Q: The target is ferrous iron transport protein A from Candidatus Methanomassiliicoccus intestinalis, and the binder is a nanobody.

Target sequence: MGDTMLLSMAESGENVEIKRISGKDETRRHLAGMGFIEGQRVTVISELAGGLILEIRGARIAIDRGMANRIVCE

Starting nanobody: QVQLVETGGGLVQAGGSLRLSCAASGRTISDYTMAWFRQAPGTEREFVALIFSSGGAHYADSVKGRFVISRDNDKNMAYLQMNSLKSEDTAIYYCGANLILPLTDGRISDEGFYWGQGTQVTVSS

Co-folded model of the target and the binder:
């Protein structure tokens, strides 16, 4: 079903699946290089005022809230 | 295409303070997450602090309550105020900038990640 959300809306402890990334080709390529591709699962470790700490492919990554707004997930 | 230059390092007695500065050029830092990492001899580079573009900060446990990260987007600067310094804080400190910041595995060669050349902080007893 089409219950999608922005990564910026995910709560601590949630495991979400990336569906698509909006934005310019350079940004999408950069995110894909970090593992942000369709079908990749991501766990939200911490929700912070300005961004998120995520776990993706066993690595912890800080992502600014503005960038998390470009990532559609389910 | 962002160039980063760290300054403010030096020799300081335990319990003292230092303020590190990170000057950016080539591009504004307003959209970037800014961070400080450090590396002591014989160790891996470790995360110290980050500040998101919107101003929220996150710290390594070892420095919480002692270090404060800040940014001044108008001057294209990031700062690290280091208080209550300990001998274990001795390291080369690096300023970094990225849209996404790896924290746990030190993958600093990822596309879009920028580093300065570092500034030495030495804390004596």
């Amino acid at each position: 079903m089409g219950d999608t959300m922005l990564l910026s809306m995910a709560e601590s402890g949630e495991n979400v699946e990336i569906k698509r990334i909006s934005g310019k080709d350079e940004t999408r390529r950069h995110l894909a290089g970090m593992g942000f591709i369709e079908g990749q699962r991501v766990t939200v470790i911490s929700e912070l005022a300005g961004g998120l700490i995520l776990e993706i492919r066993g690595a912890r990554i800080a992502i600014d809230r503005g960038m998390a707004n470009r990532i559609v997930c389910e | 295409q962002v160039q980063l230059v760290e300054t403010g390092g030096g020799l300081v007695q335990a319990g003292g303070s230092l303020r590190l500065s990170c000057a950016a050029s080539g591009r504004t830092i307003s959209d970037y997450t800014m961070a400080w990492f450090r590396q002591a001899p014989g160790t891996e580079r470790e995360f110290v602090a980050l500040i998101f573009s919107s101003g929220g900060a996150h710290y390594a446990d070892s420095v919480k309550g002692r270090f404060v990260i800040s940014r001044d987007n108008d001057k294209n600067m990031a700062y690290l105020q280091m208080n209550s310094l300990k001998s274990e804080d001795t390291a080369i400190y690096y300023c970094g900038a990225n849209l996404i910041l790896p924290l746990t595995d030190g993958r600093i060669s990822d596309e879009g990640f920028y580093w300065g050349q570092g500034t030495q902080v030495t804390v004596s007893s």

How does this design sit on the target?

A: The structures and binding outcomes here are all computed, not measured. Numbering runs sequentially along each chain, without an antibody scheme. The nanobody's CDR3 lies along the target's Arg60 to Ala62 strand, pairing backbone to backbone, and reaches the adjacent helices. Its CDR2 covers the region around target Leu48 and Asp64.

Q: The first mutant carries Ile100Gln, in CDR3. What does the isoleucine touch, and how does the substitution fare?

A: Ile100 nestles among target Leu31, Met34, Phe36, Ile61 and Ile63. Glutamine is predicted to diminish binding, and the mutant cannot be placed reliably. A polar amide probably finds few hydrogen-bond partners in this oily pocket.

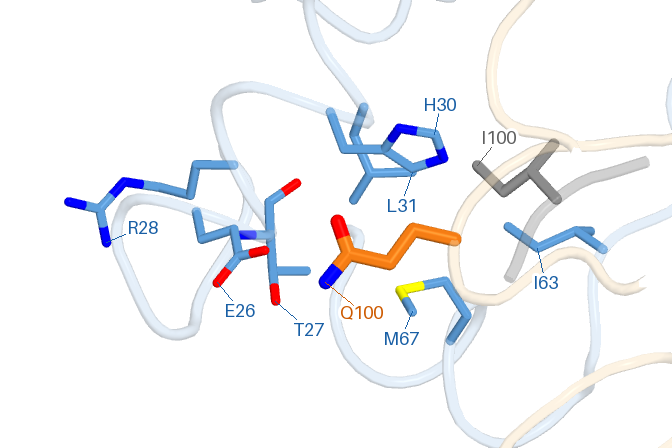
Ile100Gln, overlaid on the parent pose near target His30, Leu31 and Ile63, with the old side chain gray, the new one orange and target residues blue. These views use one predicted model apiece and draw its polar contacts as dashes; some don't hold up in repeat predictions, and the text doesn't count them.

Q: What about Ile100Met, Leu103Phe and Thr104Ala together?

A: Beyond Ile100's pocket, Leu103 rests on target Ile53, Arg60 and Ala62, and Thr104 on Arg60. The combination is expected to hurt. Met100 loses target Ile61, Phe103 keeps the backbone bond to Arg60 but trades its other contacts for Ile61, and Ala104 has no lasting partner. The fit seems poorer, though no single substitution can be blamed.

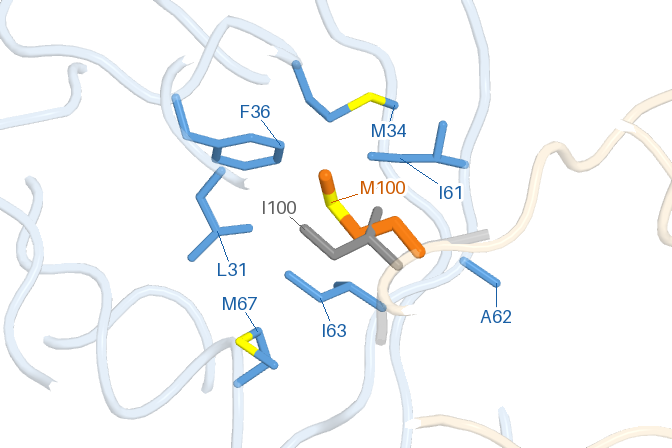
Ile100Met among target Leu31, Met34, Phe36 and Ile63.

Q: And Thr33Arg, in CDR1?

A: Thr33 only grazes target Asp64. Arginine is predicted to diminish binding sharply, leaving no dependable pose. A salt bridge might seem possible, but there may be too little room for so long a side chain.

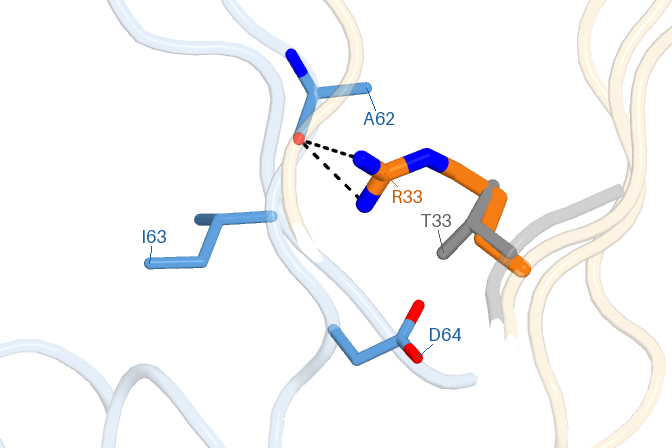
Thr33Arg beside target Ala62, Ile63 and Asp64.

Q: In CDR2, what does Phe52Ser do?

A: Phe52 spreads over target Leu48, Gly50, Gly51, Ala62, Ile63 and Asp64. Serine is expected to hurt badly, and no clear binding arrangement emerges. The glycines offer a flat surface that presumably suits a ring, and serine covers little of it.

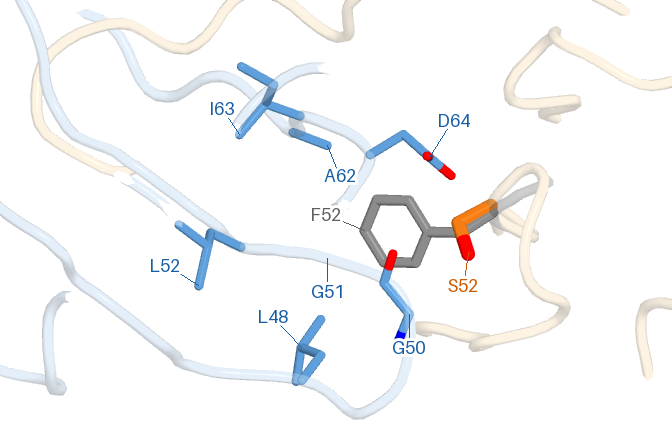
Phe52Ser, overlaid on the parent pose by target Leu48, Gly50, Gly51 and Asp64.

Q: Suppose Leu50Val, Phe52Leu and Leu101Arg are combined.

A: Alongside Phe52's patch, Leu50 brushes target Ala62, and Leu101 hydrogen-bonds to it through the backbone. This set is predicted to diminish binding greatly, with no trustworthy pose. Losing the ring, shortening a neighbor and adding a charge could each contribute.

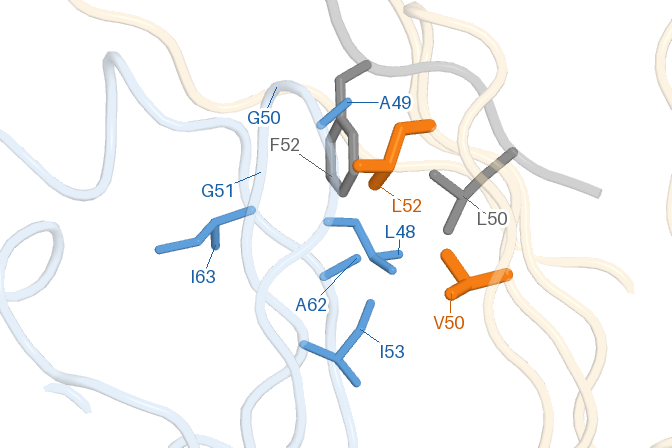
Phe52Leu and Leu50Val near target Leu48, Gly51 and Ala62.

Q: How does Phe52Asn fare?

A: It replaces the ring lying over target Gly50 and Gly51, and is expected to hurt severely. The mutant's placement is uncertain. Asparagine has a flat end, but is probably too small and polar to substitute.

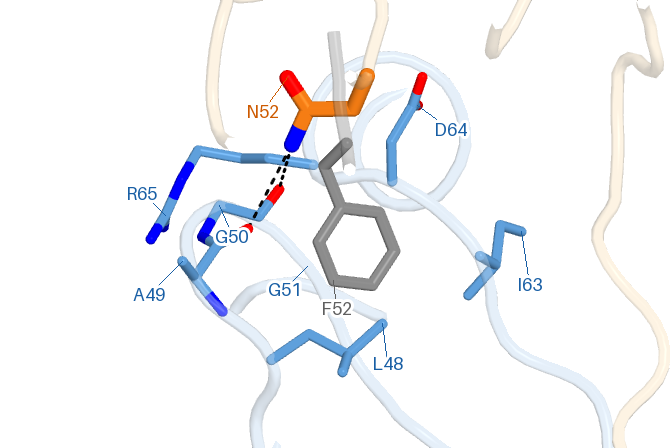
Phe52Asn near target Leu48, Gly50, Gly51 and Asp64.

Q: Back in CDR3, what about Leu99Asp?

A: Leu99 leans against target Met67. Aspartate is predicted to diminish binding, and yields no reliable pose. It likely exchanges a hydrophobic contact for a charge that is costly to shield from water.

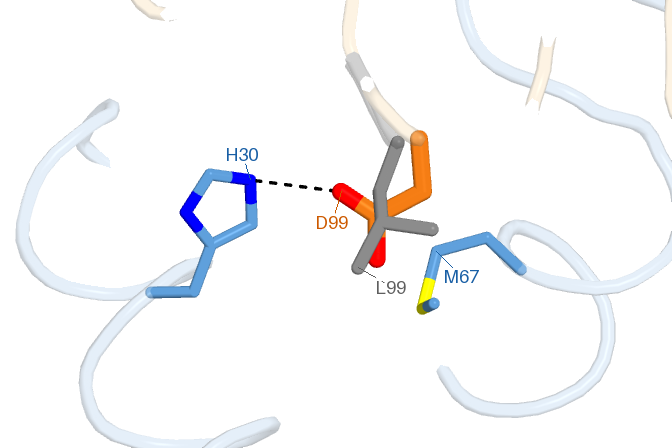
Leu99Asp beside target His30 and Met67.

Q: What follows from Phe52Arg, Gly56Asn and Glu111Leu?

A: Phe52 covers its flat patch, Gly56 skims target Gly50, and Glu111 makes a backbone hydrogen bond with target His30. Together the substitutions are expected to hurt considerably, and the complex has no convincing arrangement. Ring loss could suffice, judging by the single mutants, but the effects are not separated.

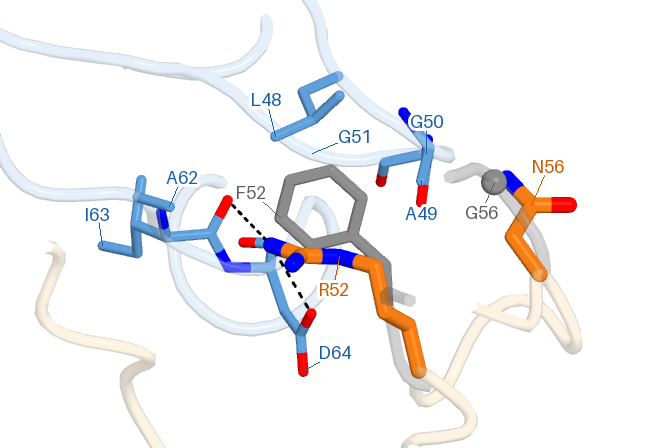
Phe52Arg and Gly56Asn near target Leu48, Gly50 and Asp64.

Q: And His58Tyr, Pro102Leu and Glu111Lys?

A: His58 in CDR2 rests on target Leu48, Pro102 lightly touches target Arg60 and Ile61, and Glu111 bonds to target His30. This mutant is predicted to boost binding and becomes the parent sequence. Tyr58 stays on Leu48, Leu102 additionally grazes Ala59, and Lys111 has no stable contact.

Elsewhere, binder Tyr32 gains a hydrogen bond to target Glu26, and Ile100 reaches target His30, while Phe52 leaves target Gly50 and Ser53 loses its backbone bond to target Asp64. Tyrosine may cover Leu48 better, or the loops may settle differently, but credit belongs to the trio.

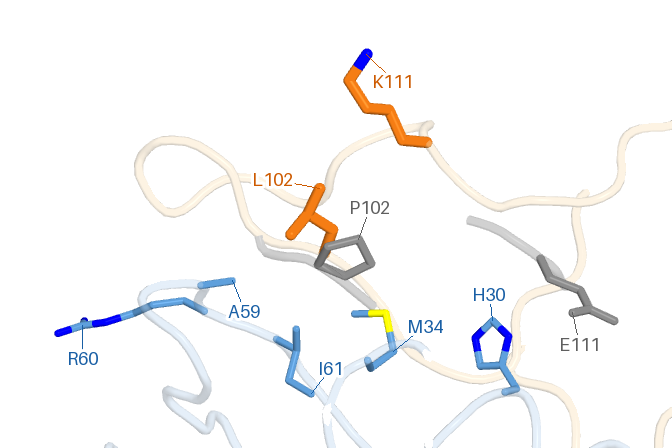
Pro102Leu and Glu111Lys with target His30, Ala59, Arg60 and Ile61.

Q: From that parent, what do Ile100Pro, Leu101Ile and Lys111Glu do?

A: Ile100 fills the pocket, now including target His30 and Met67, Leu101 touches and bonds to target Ala62, and Lys111 is unengaged. The set is predicted to diminish binding steeply. Pro100 loses His30 and Met67, and Ile101 keeps only the backbone bond. The pose shifts, breaking CDR1's links from Arg27 and Tyr32 to target Glu26 and from Asp31 to target Arg70. Proline may distort the loop, though it is not tested alone.

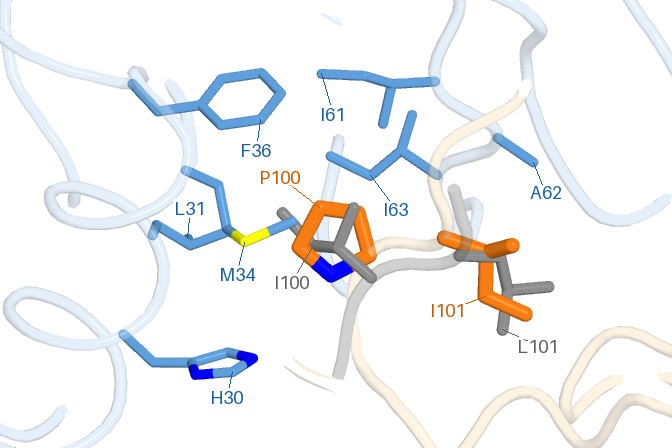
Ile100Pro and Leu101Ile near target Leu31, Met34, Ile61 and Ala62.

Q: What about Ile100Thr alone?

A: Isoleucine reaches both the helices and the strand lining the pocket. Threonine is expected to hurt. It retains only target Ile63, and binder Leu103 loses target Ile61. Although branched like isoleucine, it is shorter and more polar, so probably leaves the pocket underfilled.

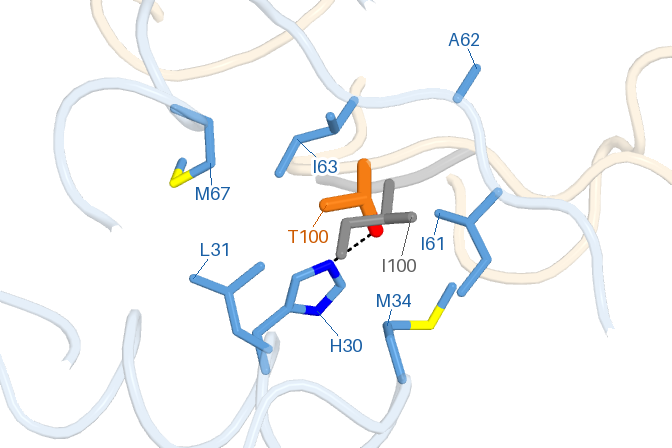
Ile100Thr among target Leu31, Met34, Ile61 and Ile63.

Q: And Tyr58Ile?

A: Tyr58 lies against target Leu48, and replacing it is predicted to diminish binding. Isoleucine still touches Leu48, and binder Phe52 regains target Gly50, so the contacts do not explain the decline. A broad ring may simply be the better cover.

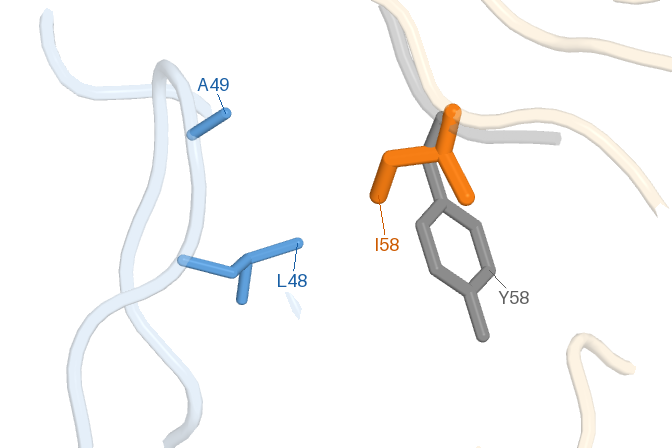
Tyr58Ile beside target Leu48 and Ala49.

Q: How does Ser54Lys compare?

A: Ser54, in CDR2, only just reaches target Asp64. Lysine is expected to leave binding about the same, so the parent sequence stays. It grazes target Gly50 instead of pairing with Asp64. The pose shifts: binder Thr33 bonds to Asp64 and Phe52 adds target Gly50 and Ala62, while CDR1 loses its links to target Glu26 and Arg70. These changes may cancel.

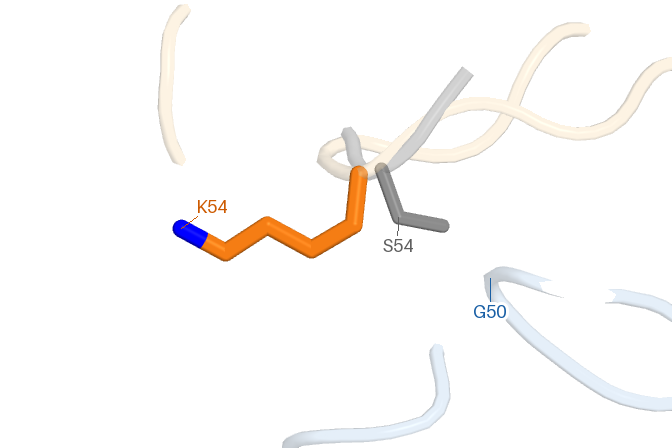
Ser54Lys near target Gly50, with the parent binder overlaid on the new pose.

Q: What does Phe52Asn do in this parent?

A: Here the ring touches target Leu48, Ala49, Gly51, Ile63 and Asp64. Again asparagine is predicted to diminish binding greatly, without a credible pose. The inherited substitutions apparently do not relieve the need for the ring.

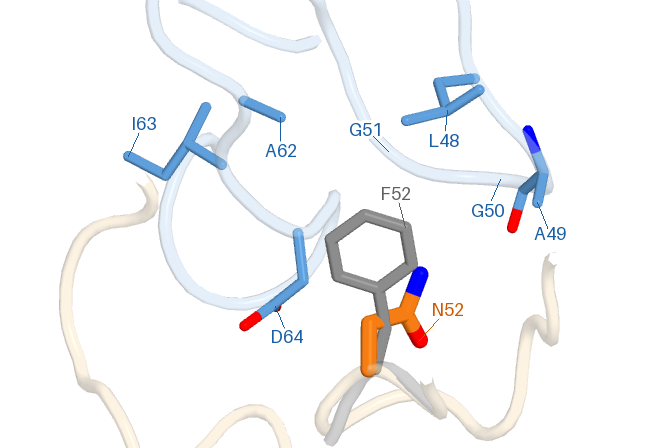
Phe52Asn, overlaid on the parent pose by target Leu48, Ala49, Gly51 and Asp64.

Q: Consider Ser30Gln, Gly56Leu and Ile100Leu.

A: Ser30 in CDR1 has no regular partner, Gly56 brushes target Ala49, and Ile100 occupies the pocket. The three are expected to hurt badly, and the docking becomes uncertain. Leucine's different branching might fit the pocket poorly, or bulk at binder position 56 might crowd CDR2; this mutant cannot tell us which.

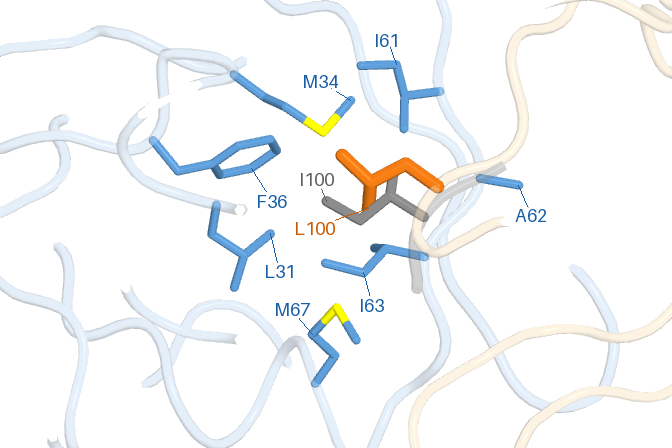
Ile100Leu among target Leu31, Met34, Phe36 and Ile61.

Q: And Phe52Thr, Gly56Met and Ile100Ser?

A: Phe52 covers the flat patch, Gly56 skims target Ala49, and Ile100 sits in the pocket. This combination is predicted to diminish binding sharply, with no settled pose. Two large hydrophobic side chains become small polar ones, a likely cause, although Met56 may contribute.

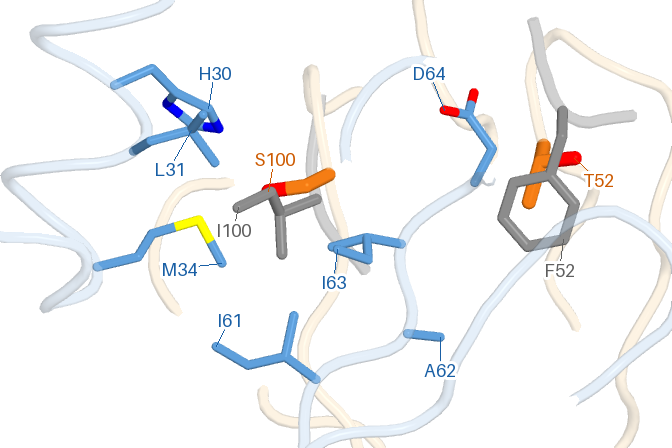
Ile100Ser and Phe52Thr near target Leu31, Met34, Ile63 and Asp64.

Q: What about Phe52Leu by itself?

A: Phenylalanine spans the surface from target Leu48 to Asp64. Leucine is expected to hurt severely. It touches only target Ala49, the pose moves, and binder Tyr32 loses its bond to target Glu26. Hydrophobicity alone seems insufficient without the ring's broad, flat face.

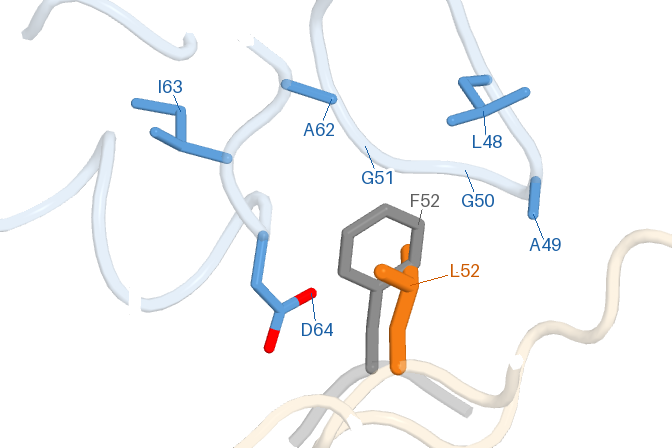
Phe52Leu near target Leu48, Ala49, Gly51 and Asp64.

Q: Next door, what does Ser53Gly do?

A: Ser53 hydrogen-bonds to target Asp64. Glycine is expected to help, and this mutant becomes the parent sequence. Gly53 hardly contacts Asp64, but binder Ser54 now bonds to it through both backbone and side chain, while Tyr32 loses its bond to target Glu26. Glycine's flexibility probably lets the turn present its neighbor more favorably.

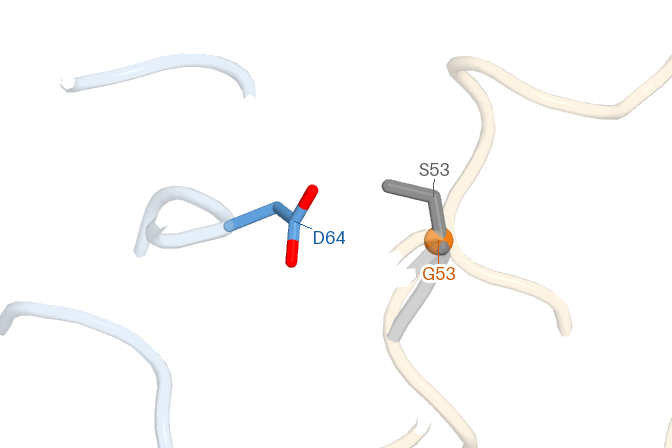
Ser53Gly beside target Asp64.

Q: What about Gly53Asn, Gly56Met and Leu103Asp?

A: Gly53 and Gly56 graze target Asp64 and Ala49, respectively. Leu103 lies across target Ile53, Arg60, Ile61 and Ala62, with a backbone bond to Arg60. The set is predicted to diminish binding greatly, and gives no reliable arrangement. Aspartate may suit this largely nonpolar surface poorly despite Arg60's charge, but replacing the glycines could also matter.

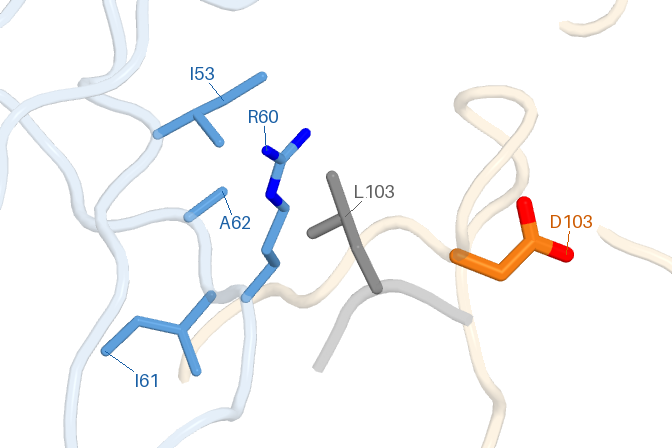
Leu103Asp, overlaid on the parent pose by target Ile53, Arg60, Ile61 and Ala62.

Q: Which design is best overall?

A: The one carrying Ser53Gly, His58Tyr, Pro102Leu and Glu111Lys. It is predicted to bind far better than the start, with moderate confidence in the modelled interface.

Final nanobody: QVQLVETGGGLVQAGGSLRLSCAASGRTISDYTMAWFRQAPGTEREFVALIFGSGGAYYADSVKGRFVISRDNDKNMAYLQMNSLKSEDTAIYYCGANLILLLTDGRISDKGFYWGQGTQVTVSS

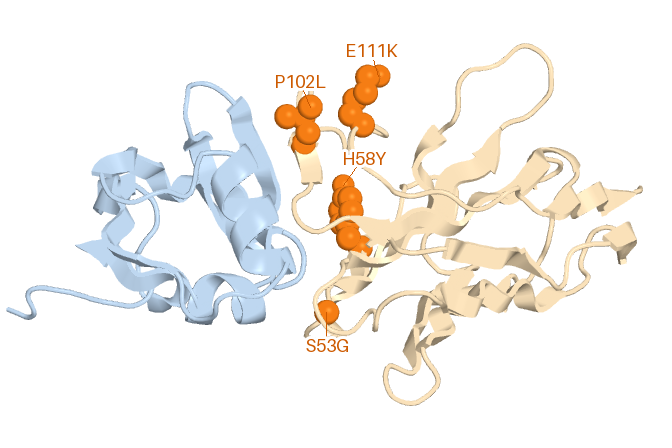
The final complex, with the target pale blue, the binder pale orange and side chains that differ from the start as orange spheres.

Q: What does this target want from a binder?

A: The predictions favor two hydrophobic anchors: phenylalanine at binder position 52, over the surface around target Gly51, and isoleucine at 100, in the pocket of target Leu31, Met34, Phe36 and Ile61. Around them, they favor Leu99 against target Met67, Tyr58 on target Leu48, and leucines at 101 and 103 whose backbones pair with target Ala62 and Arg60. Binder Leu102 and Lys111 are supported only in combination with Tyr58.

Among polar contacts, they favor binder Gly53 with Ser54 bonding to target Asp64. Binder Arg27 and Asp31 form modelled salt bridges with target Glu26 and Arg70, though neither is varied, and Asp31 also sits near the like charge of target Asp25.

The predictions argue against losing the ring at binder position 52, polar residues at 100, aspartate at 99 and arginine at 33. Keeping Gly56 is prudent, although its replacements all come with other substitutions.